Interviewer: The surface this antibody Fv covers on its target, a bacterial acylphosphatase, combines a helical face, several loops and a little strand.

The target sequence is: MGAHDGPDEEVAVDGTAAGAGAGGGAGGGVVRRRVVASGLVQGVGFRWSTAREAERLALAGWVRNRPDGSVEASIEGDGRAVQQMLAWLRTGPPGARVDDLRVEDDEEQGVTGFVVQG

The starting Fv is: VH: EVQLLESGGGLVQPGGSLRLSCAASGFTFSDYYMSWVRQAPGKGLEWVSSISFSERWTYYADSVKGRFTISRDNSKNTLYLQMNSLRAEDTAVYYCARFDFYSDRSGNVLDVWGQGTTVTVSS VL: QAVLTQPASLSASPGASASLTCTLRSGISVGSFEIRWYQQKPGSPPQYLLRYYSDSNKQQGSGVPSRFSGSKDASANAGILLISGLQSEDEADYYCMILQGNGHVFGGGTKLTVL

In silico complex, binder last:
């Protein structure tokens, strides 16, 4: 259970997780990253485009505007998909200018769904 | 012209089921999250459910989890709400609404609403 | 404890201004939220009016007159909808809304009477 996954105990997919865990090494593994994009990133469709790209890549997490004008996101999912998402975020949608993308590793939380916060 | 048109409301007994539909036109339906919002007689607005660009992510208010199922058919530009195990407190006008976060200037708002369809749950 | 609290009713004279408040519960800060406002007239669906995050990040809904504006009162932990130059057609119910978690959270609404 992540942001959508309720509680557990269920959690996380014991049957499903046991099935996934019983499959062993799914390539890429599940990772989570926290990112902050700075530049001309608010008012340019960044959150919408992030949500659409996250859905295309089957990534869970959230995106929000910060008061300092940056956009913050959490992305969680398959490691290859997360890598593709990070590459996309360095450019953003047309009309955005990403001057800096700060990326930090984070502990996976087993979330489902992608939420535009704020 | 962007339009949303709900249908499928009616009178149903407690424990019964209804399926609501919302026909969308005038925009690229698959580019938007869609929501159901209800309003009980004489009461305020209550969010019910939302769905992502496809059926990948669905979201529900606690009051309807396990009883209602939101879905969409992007090839038919139609949003659905399957309502099972209906209760008297589900009596409301049900609105279909487009959730627009296409740009930050639009601001993640329910910018287009249908006219609503009325669901009455009584014996 | 409601997440958003709005006064149930408010009256004001034609030509005056009305200030409608949307107060967030303790534990969350208005500074972190985009406050969306909707108007609903009897027998009609709600209509989007505007959203306010900050003076540099706000949006007027399509066709909404400029006499409608948004702001925040940080000391009251509240979003504000200001309607200046009140007209009789402004008589309606007004709802605020925020995004919290995976859902839309509405205030209880304010009935504005213009008399």
């Amino acid at each position: 259970m992540g942001a959508h996954d309720g509680p557990d105990e269920e959690v996380a997919v014991d049957g499903t997780a046991a099935g996934a865990g019983a499959g062993g090494g799914a390539g890429g593994g599940v990772v989570r990253r926290r990112v902050v994009a700075s530049g001309l990133v608010q008012g340019v469709g960044f959150r919408w485009s992030t949500a659409r790209e996250a859905e295309r890549l089957a990534l869970a997490g959230w995106v929000r505007n910060r008061p300092d004008g940056s956009v913050e996101a959490s992305i969680e999912g398959d490691g290859r998909a997360v890598q593709q998402m990070l590459a996309w975020l360095r450019t953003g949608p047309p009309g955005a200018r990403v001057d800096d993308l700060r990326v930090e590793d984070d502990e996976e939380q087993g979330v489902t769904g992608f939420v535009v916060q704020g | 012209e962007v339009q949303l048109l709900e249908s499928g409301g009616g009178l149903v007994q407690p424990g019964g089921s209804l399926r609501l539909s919302c026909a969308a036109s005038g925009f690229t339906f698959s580019d938007y999250y869609m929501s159901w919002v209800r309003q009980a007689p004489g009461k305020g607005l209550e969010w019910v459910s939302s769905i992502s660009f496809s059926e990948r992510w669905t979201y529900y208010a606690d009051s309807v989890k396990g009883r209602f199922t939101i879905s969409r058919d992007n090839s038919k530009n139609t949003l659905y709400l399957q309502m099972n195990s209906l209760r008297a407190e589900d009596t409301a006008v049900y609105y279909c609404a487009r959730f627009d976060f296409y740009s930050d200037r639009s601001g993640n708002v329910l910018d287009v609403w249908g006219q609503g369809t009325t669901v009455t749950v009584s014996s | 404890q409601a997440v958003l609290t709005q006064p149930a009713s408010l009256s004001a004279s034609p030509g005056a201004s009305a200030s409608l408040t949307c107060t967030l519960r303790s534990g969350i800060s208005v500074g972190s939220f985009e406050i969306r406002w909707y108007q609903q007239k009897p027998g009609s669906p709600p209509q989007y009016l505007l959203r306010y995050y900050s003076d540099s990040n706000k949006q007027q809904g399509s066709g909404v007159p400029s006499r409608f504006s948004g702001s925040k009162d940080a000391s009251a932990n509240a979003g504000i909808l200001l309607i200046s130059g009140l007209q009789s057609e402004d008589e309606a119910d007004y709802y605020c809304m925020i995004l919290q978690g995976n859902g839309h959270v509405f205030g209880g609404g304010t009935k504005l009477t213009v008399l």

How should we read the variants?

Designer: Every structure, gain, loss and tie here is a computational estimate, not a measurement. H: and L: mark the binder's heavy and light chains, each numbered sequentially, and target residues have no prefix. Each variant is made from and compared with the template, the best design so far.

Interviewer: Describe how H:S103G, in CDR-H3, binds compared with the starting template.

Designer: The start has no reliable placement on the target, so the serine's contacts are unknown. The variant is predicted to bind more weakly. It cannot be placed either, so contacts offer no explanation.

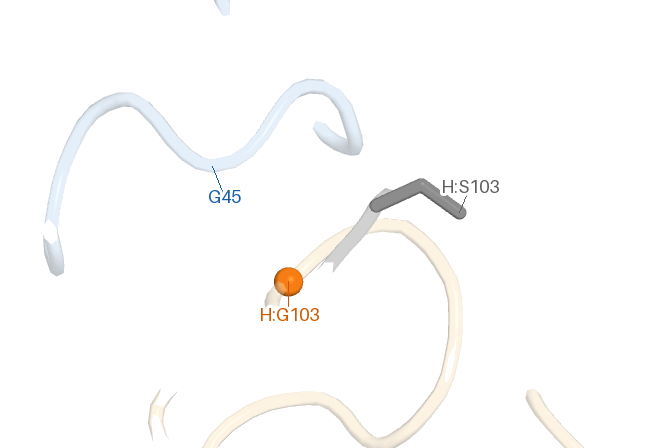
H:S103G is shown near target G45, with the old side chain gray, the new one orange and target residues blue. Dashes in these pictures mark polar contacts in a single prediction; the discussion ignores those that don't recur across predictions.

Interviewer: Does H:F101Y, in the same loop, give the target a stronger partner?

Designer: The phenylalanine's contacts are likewise unknown, and the prediction is a weaker partner. Tyrosine adds only a hydroxyl, but without a dependable complex I cannot say why that hurts.

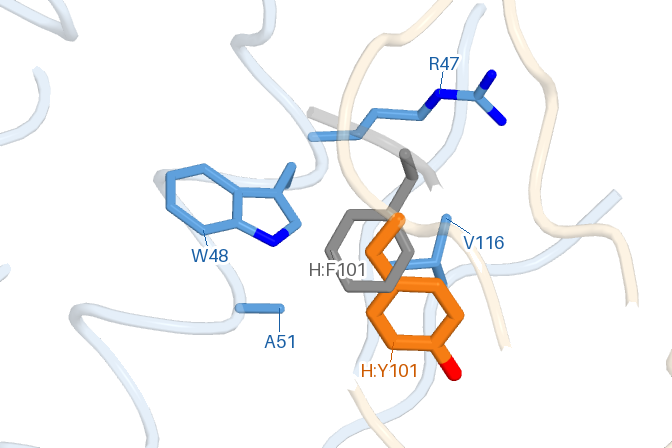
H:F101Y is shown with target R47, W48, A51 and V116.

Interviewer: Does L:G103Y, in CDR-L3, make the Fv bind better?

Designer: The glycine has no contacts I can assign. Yes, predicted binding goes up, and this becomes the template. The complex is now well defined, with the tyrosine against target D14. Its ring probably supplies packing surface that glycine lacks.

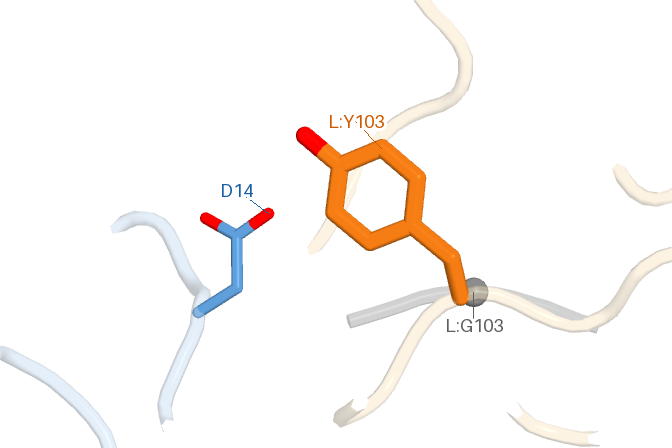
L:G103Y appears beside target D14, with the old binder laid onto the new pose.

Interviewer: Is the effect of H:W57F with L:R36Y on affinity positive, negative or null?

Designer: H:W57, in CDR-H2, rests against target T112 and G113, while L:R36, in CDR-L1, has no consistent contact. The computed effect is strongly negative, and the Fv loses its clear placement. A smaller ring may cover that loop poorly, but this pair cannot separate the mutations.

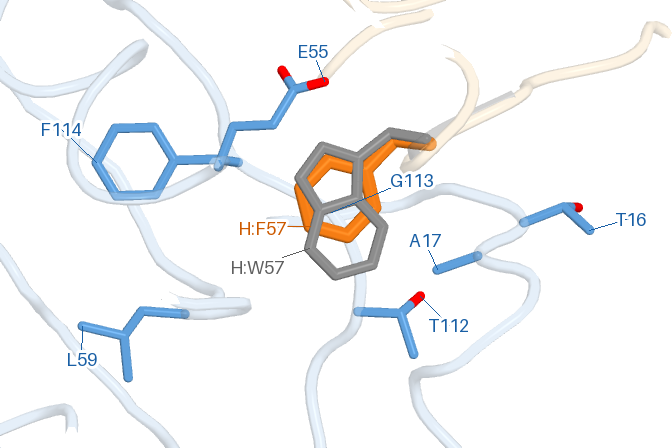
H:W57F is overlaid on the earlier design's pose near target T112, G113 and F114.

Interviewer: State whether H:D104M, in CDR-H3, is favourable or unfavourable.

Designer: The aspartate lies against target G43 and hydrogen-bonds to its backbone. It also holds R47 through a salt bridge and a bond from its own backbone. The mutation is predicted to be highly unfavourable, leaving no trustworthy complex. Methionine presumably cannot replace the carboxylate's charge and hydrogen bonding.

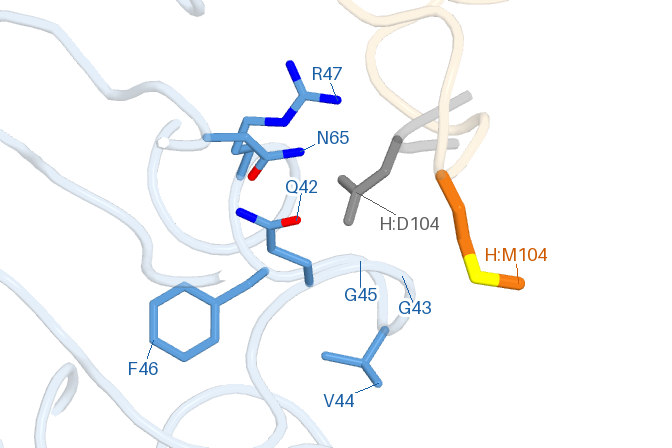
H:D104M is shown with target G43, V44, G45 and R47.

Interviewer: How does H:F53I, in CDR-H2, bind compared with the template?

Designer: The phenylalanine lies along the target helix at W48, A51, R52 and E55, and its backbone bonds to E55. Modelled binding is far weaker, with no settled arrangement. The smaller, branched isoleucine probably cannot span the helix as a flat ring does.

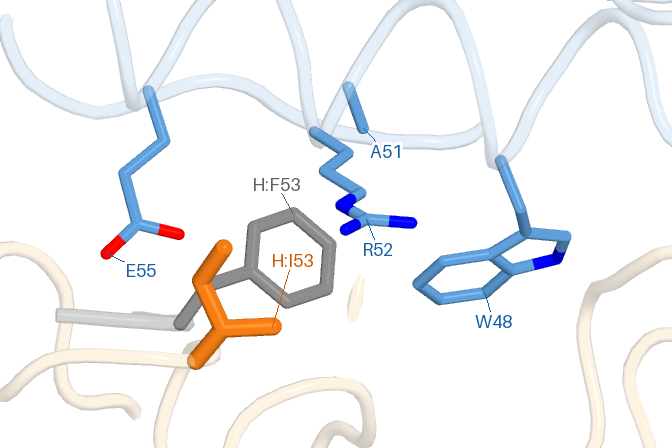
H:F53I is shown with target W48, A51, R52 and E55.

Interviewer: Would H:N108Q, in CDR-H3, make a stronger partner?

Designer: The asparagine hydrogen-bonds to the backbone of target V116. No, a much weaker partner is expected, and its position is uncertain. Glutamine keeps the amide, so its extra carbon may push that group out of alignment.

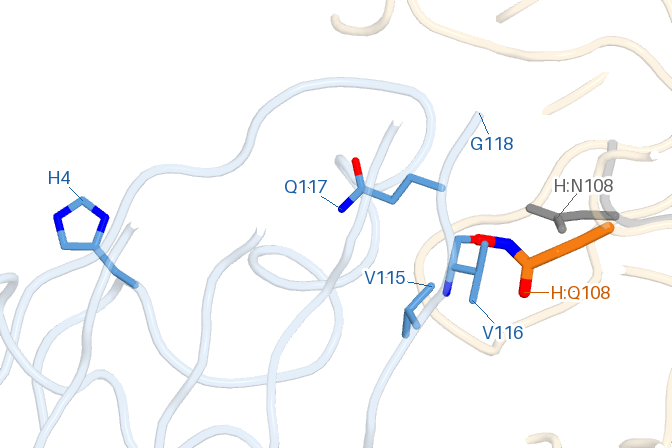
H:N108Q appears near target V115, V116 and Q117.

Interviewer: Do H:W57Y and L:N102L together improve binding?

Designer: The tryptophan covers target T112 and G113, while L:N102, in CDR-L3, only grazes D14, F114 and V115. No, predicted binding is far worse, and new contacts cannot be assigned. Shrinking the ring may again matter, though losing the light-chain amide could too.

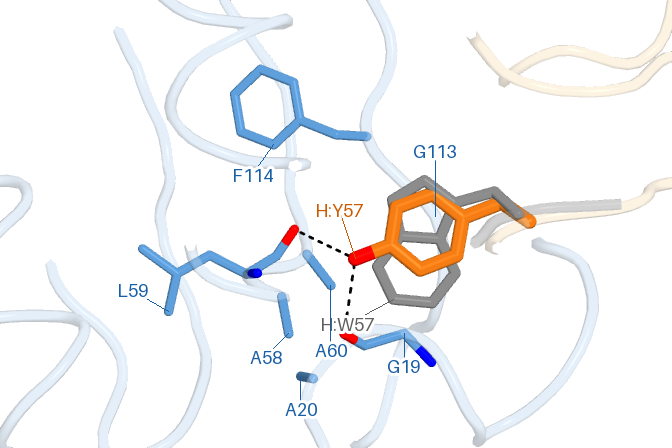
H:W57Y is shown with target L59, A60, G113 and F114.

Interviewer: What is the effect on affinity of H:T58S with H:S103G?

Designer: H:T58, in CDR-H2, has no persistent target contact, and H:S103 just brushes R47. The computed effect is sharply negative, with no reliable complex. Such sparse contacts do not explain it. Glycine might loosen CDR-H3, consistent with its earlier loss alone, but H:T58S may contribute.

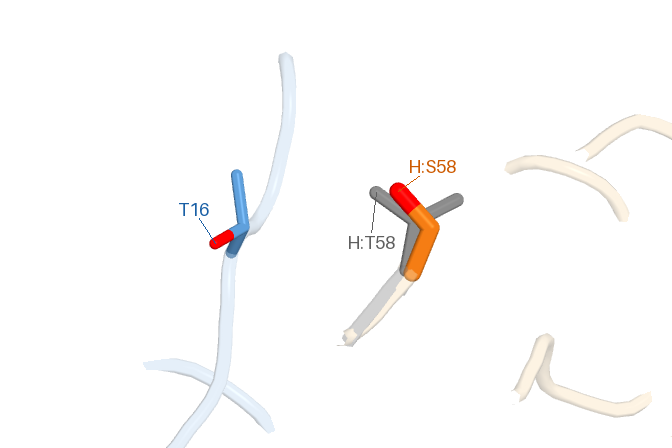
H:T58S is overlaid on the earlier design's pose near target T16.

Interviewer: Is H:D104Y favourable or unfavourable?

Designer: This replaces the aspartate that engages target G43 and R47. It is very unfavourable in the prediction, and the binding arrangement is unresolved. Like methionine, tyrosine is larger and uncharged, which suggests this spot prefers a compact acid.

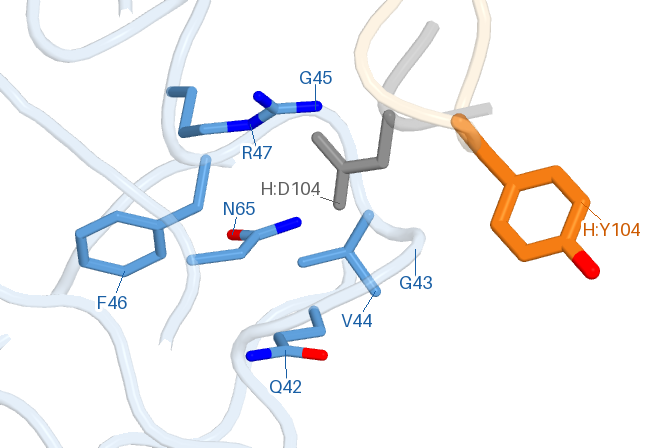
H:D104Y is overlaid on the earlier design's pose near target G43, R47 and N65.

Interviewer: Describe how L:E34N, in CDR-L1, compares with the template.

Designer: The glutamate makes no lasting target contact. The variant is predicted to bind far more tightly and becomes the template. The Fv shifts, and the asparagine hydrogen-bonds with target D5, using backbone and side chain on both sides. L:S32 also pairs backbones with D5, H:W57 reaches A60, and H:D104 bonds to the backbone of V44. A neutral amide probably removes repulsion from the acidic D5 while adding a hydrogen-bond donor.

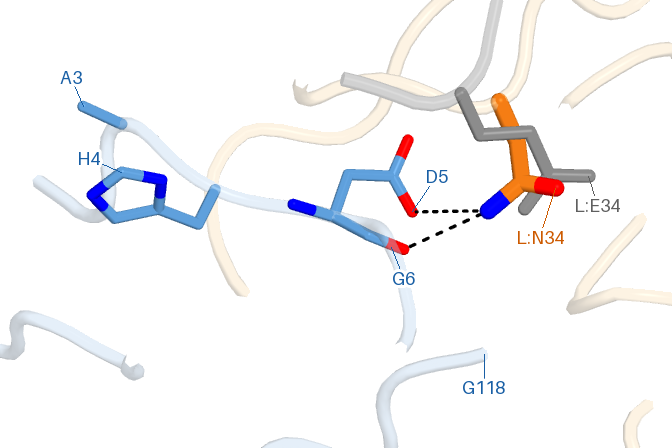
L:E34N is shown with target A3, H4, D5 and G6.

Interviewer: Does H:S52K, in CDR-H2, give the target a stronger partner?

Designer: The serine hydrogen-bonds to target E55. No, the modelled partner is much weaker and has no clear placement. Lysine could complement the glutamate's charge, but it is probably too long for the space serine occupies.

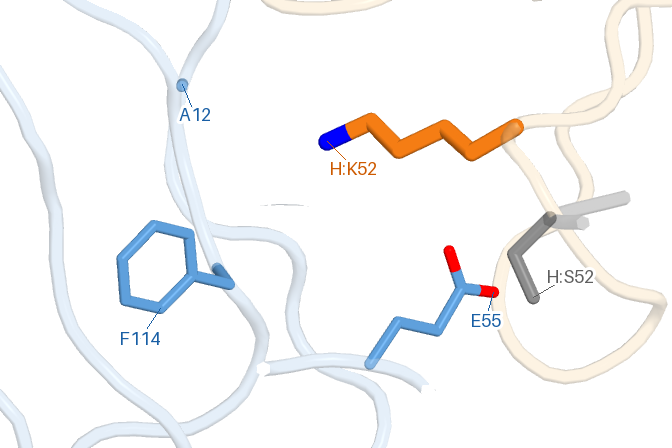
H:S52K appears with target A12, E55 and F114.

Interviewer: Does combining H:D104T with L:S32V help binding?

Designer: The aspartate now bonds to the target backbone at G43, V44 and G45 while holding R47. L:S32, in CDR-L1, pairs backbones with D5 and G6 and bonds to E9. No, predicted binding falls steeply, leaving the complex undefined. Losing the carboxylate fits the other H:D104 results, although the valine's share is unknown.

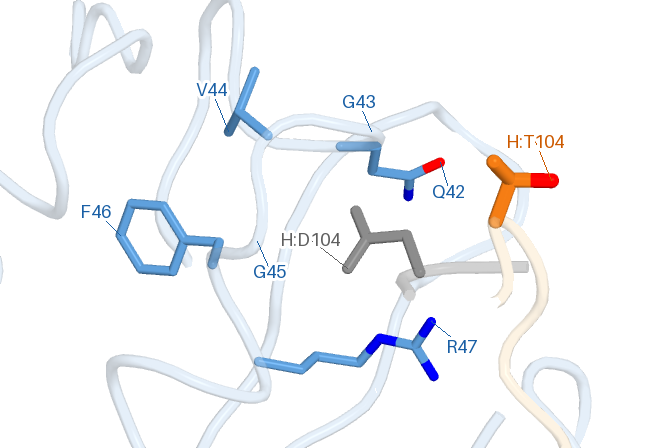
H:D104T is overlaid on the earlier design's pose near target G43, V44, G45 and R47.

Interviewer: Is the effect of L:N57V, in CDR-L2, positive, negative or null?

Designer: The asparagine only skims target P7. The expected effect is roughly null, so the template stays. Valine sits against P7, while L:S32 loses its backbone bond to G6. The nonpolar contact and the lost bond may offset each other.

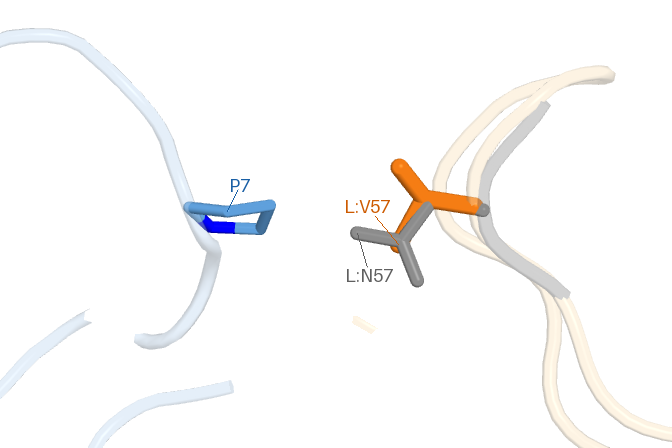
L:N57V is shown beside target P7.

Interviewer: State whether H:W57F alone is favourable or unfavourable.

Designer: In this template the tryptophan touches target A20, A60, T112 and G113. The prediction is strongly unfavourable, with no dependable placement. This time the loss belongs to that mutation alone. Tryptophan's broad double ring probably fills space that a single ring cannot, which also fits both earlier pairs.

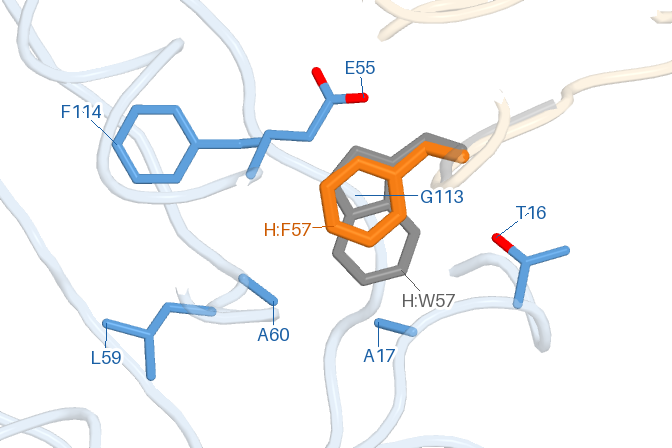
H:W57F appears with target L59, A60, G113 and F114.

Interviewer: How does a variant carrying H:S54L and H:Y102R bind?

Designer: H:S54, in CDR-H2, bonds to target E55 through its backbone and hydroxyl, and H:Y102, in CDR-H3, leans on W48. The variant is predicted to bind more tightly, and both mutations enter the template. Leucine keeps the backbone bond and nestles against target E55, while arginine retains the W48 contact. The backbones of H:E55 and H:R56 gain bonds to target E55, though H:D104 loses those to V44 and G45. CDR-H2 may sit more snugly, or arginine's charge may suit the aromatic face of W48, but neither mutation can be credited alone.

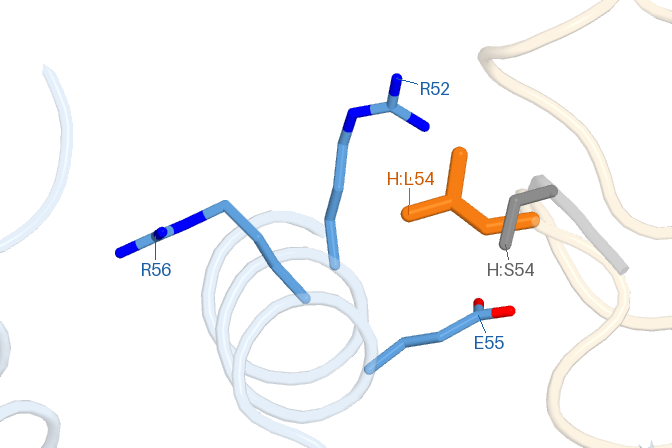
H:S54L is shown with target R52, E55 and R56.

Interviewer: Do H:Y59R and L:G101A make a stronger partner?

Designer: H:Y59, in CDR-H2, lies against target D14 and G113 and bonds to the backbone of F114. L:G101, in CDR-L3, lightly touches G2 and V115. No, a far weaker partner is predicted. The Fv shifts, arginine merely grazes T112, and alanine brushes V13 and V115, although H:W57 gains contact with target L59. Losing the tyrosine's ring and hydroxyl is a plausible cause, but alanine could also distort its loop.

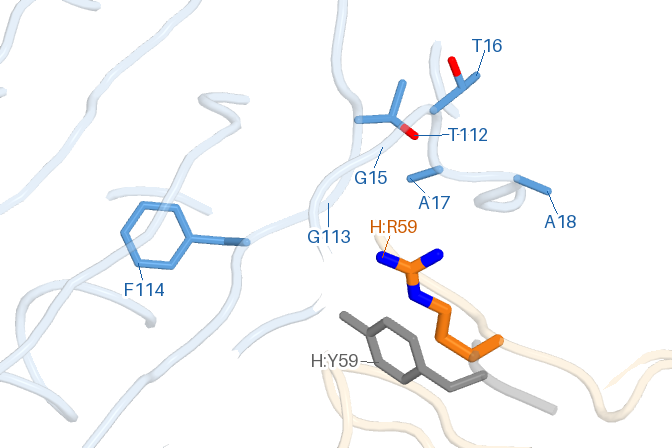
H:Y59R appears with target T112, G113 and F114.

Interviewer: Which design ranks best overall?

Designer: The one carrying L:G103Y, L:E34N, H:S54L and H:Y102R. It has a well-defined modelled interface and is predicted to bind far better than the start.

Its sequence is: VH: EVQLLESGGGLVQPGGSLRLSCAASGFTFSDYYMSWVRQAPGKGLEWVSSISFLERWTYYADSVKGRFTISRDNSKNTLYLQMNSLRAEDTAVYYCARFDFRSDRSGNVLDVWGQGTTVTVSS VL: QAVLTQPASLSASPGASASLTCTLRSGISVGSFNIRWYQQKPGSPPQYLLRYYSDSNKQQGSGVPSRFSGSKDASANAGILLISGLQSEDEADYYCMILQGNYHVFGGGTKLTVL

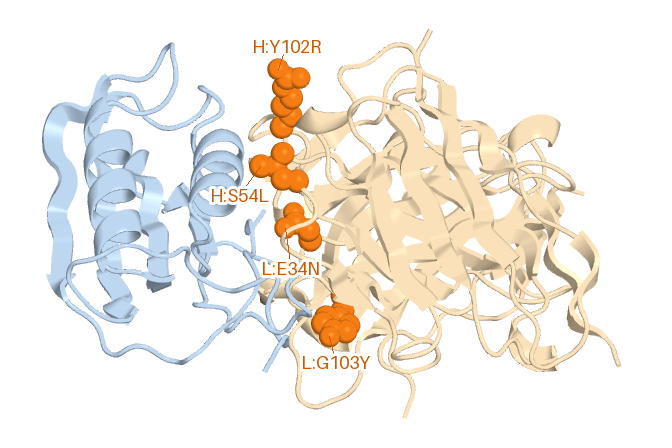
The whole final complex shows the target in pale blue, the binder in pale orange and the side chains that differ from the start as orange spheres.

Interviewer: What does this target want from a binder?

Designer: On the helix, the predictions favour aromatic cover for W48 and A51, supplied by phenylalanines at H:53 and H:101. Target E55 takes hydrogen bonds from the small H:S52 and the following backbone, and H:L54 with H:R102 is favoured as a pair.

In the loops, they favour short polar side chains: H:D104 for G43 and the nearby helical R47, H:N108 for the V116 backbone, and neutral L:N34 for D5. Broad aromatics cover the rest, with H:W57 over A60, T112 and G113, and H:Y59 at D14, G113 and F114. Tyrosine is also preferred to glycine at L:103, although its D14 contact is not evident in the final interface.

They argue against an acid at L:34, a smaller side chain at H:53 or H:57, a longer one at H:52 or H:108, an added hydroxyl at H:101, glycine at H:103, and giving up the carboxylate at H:104.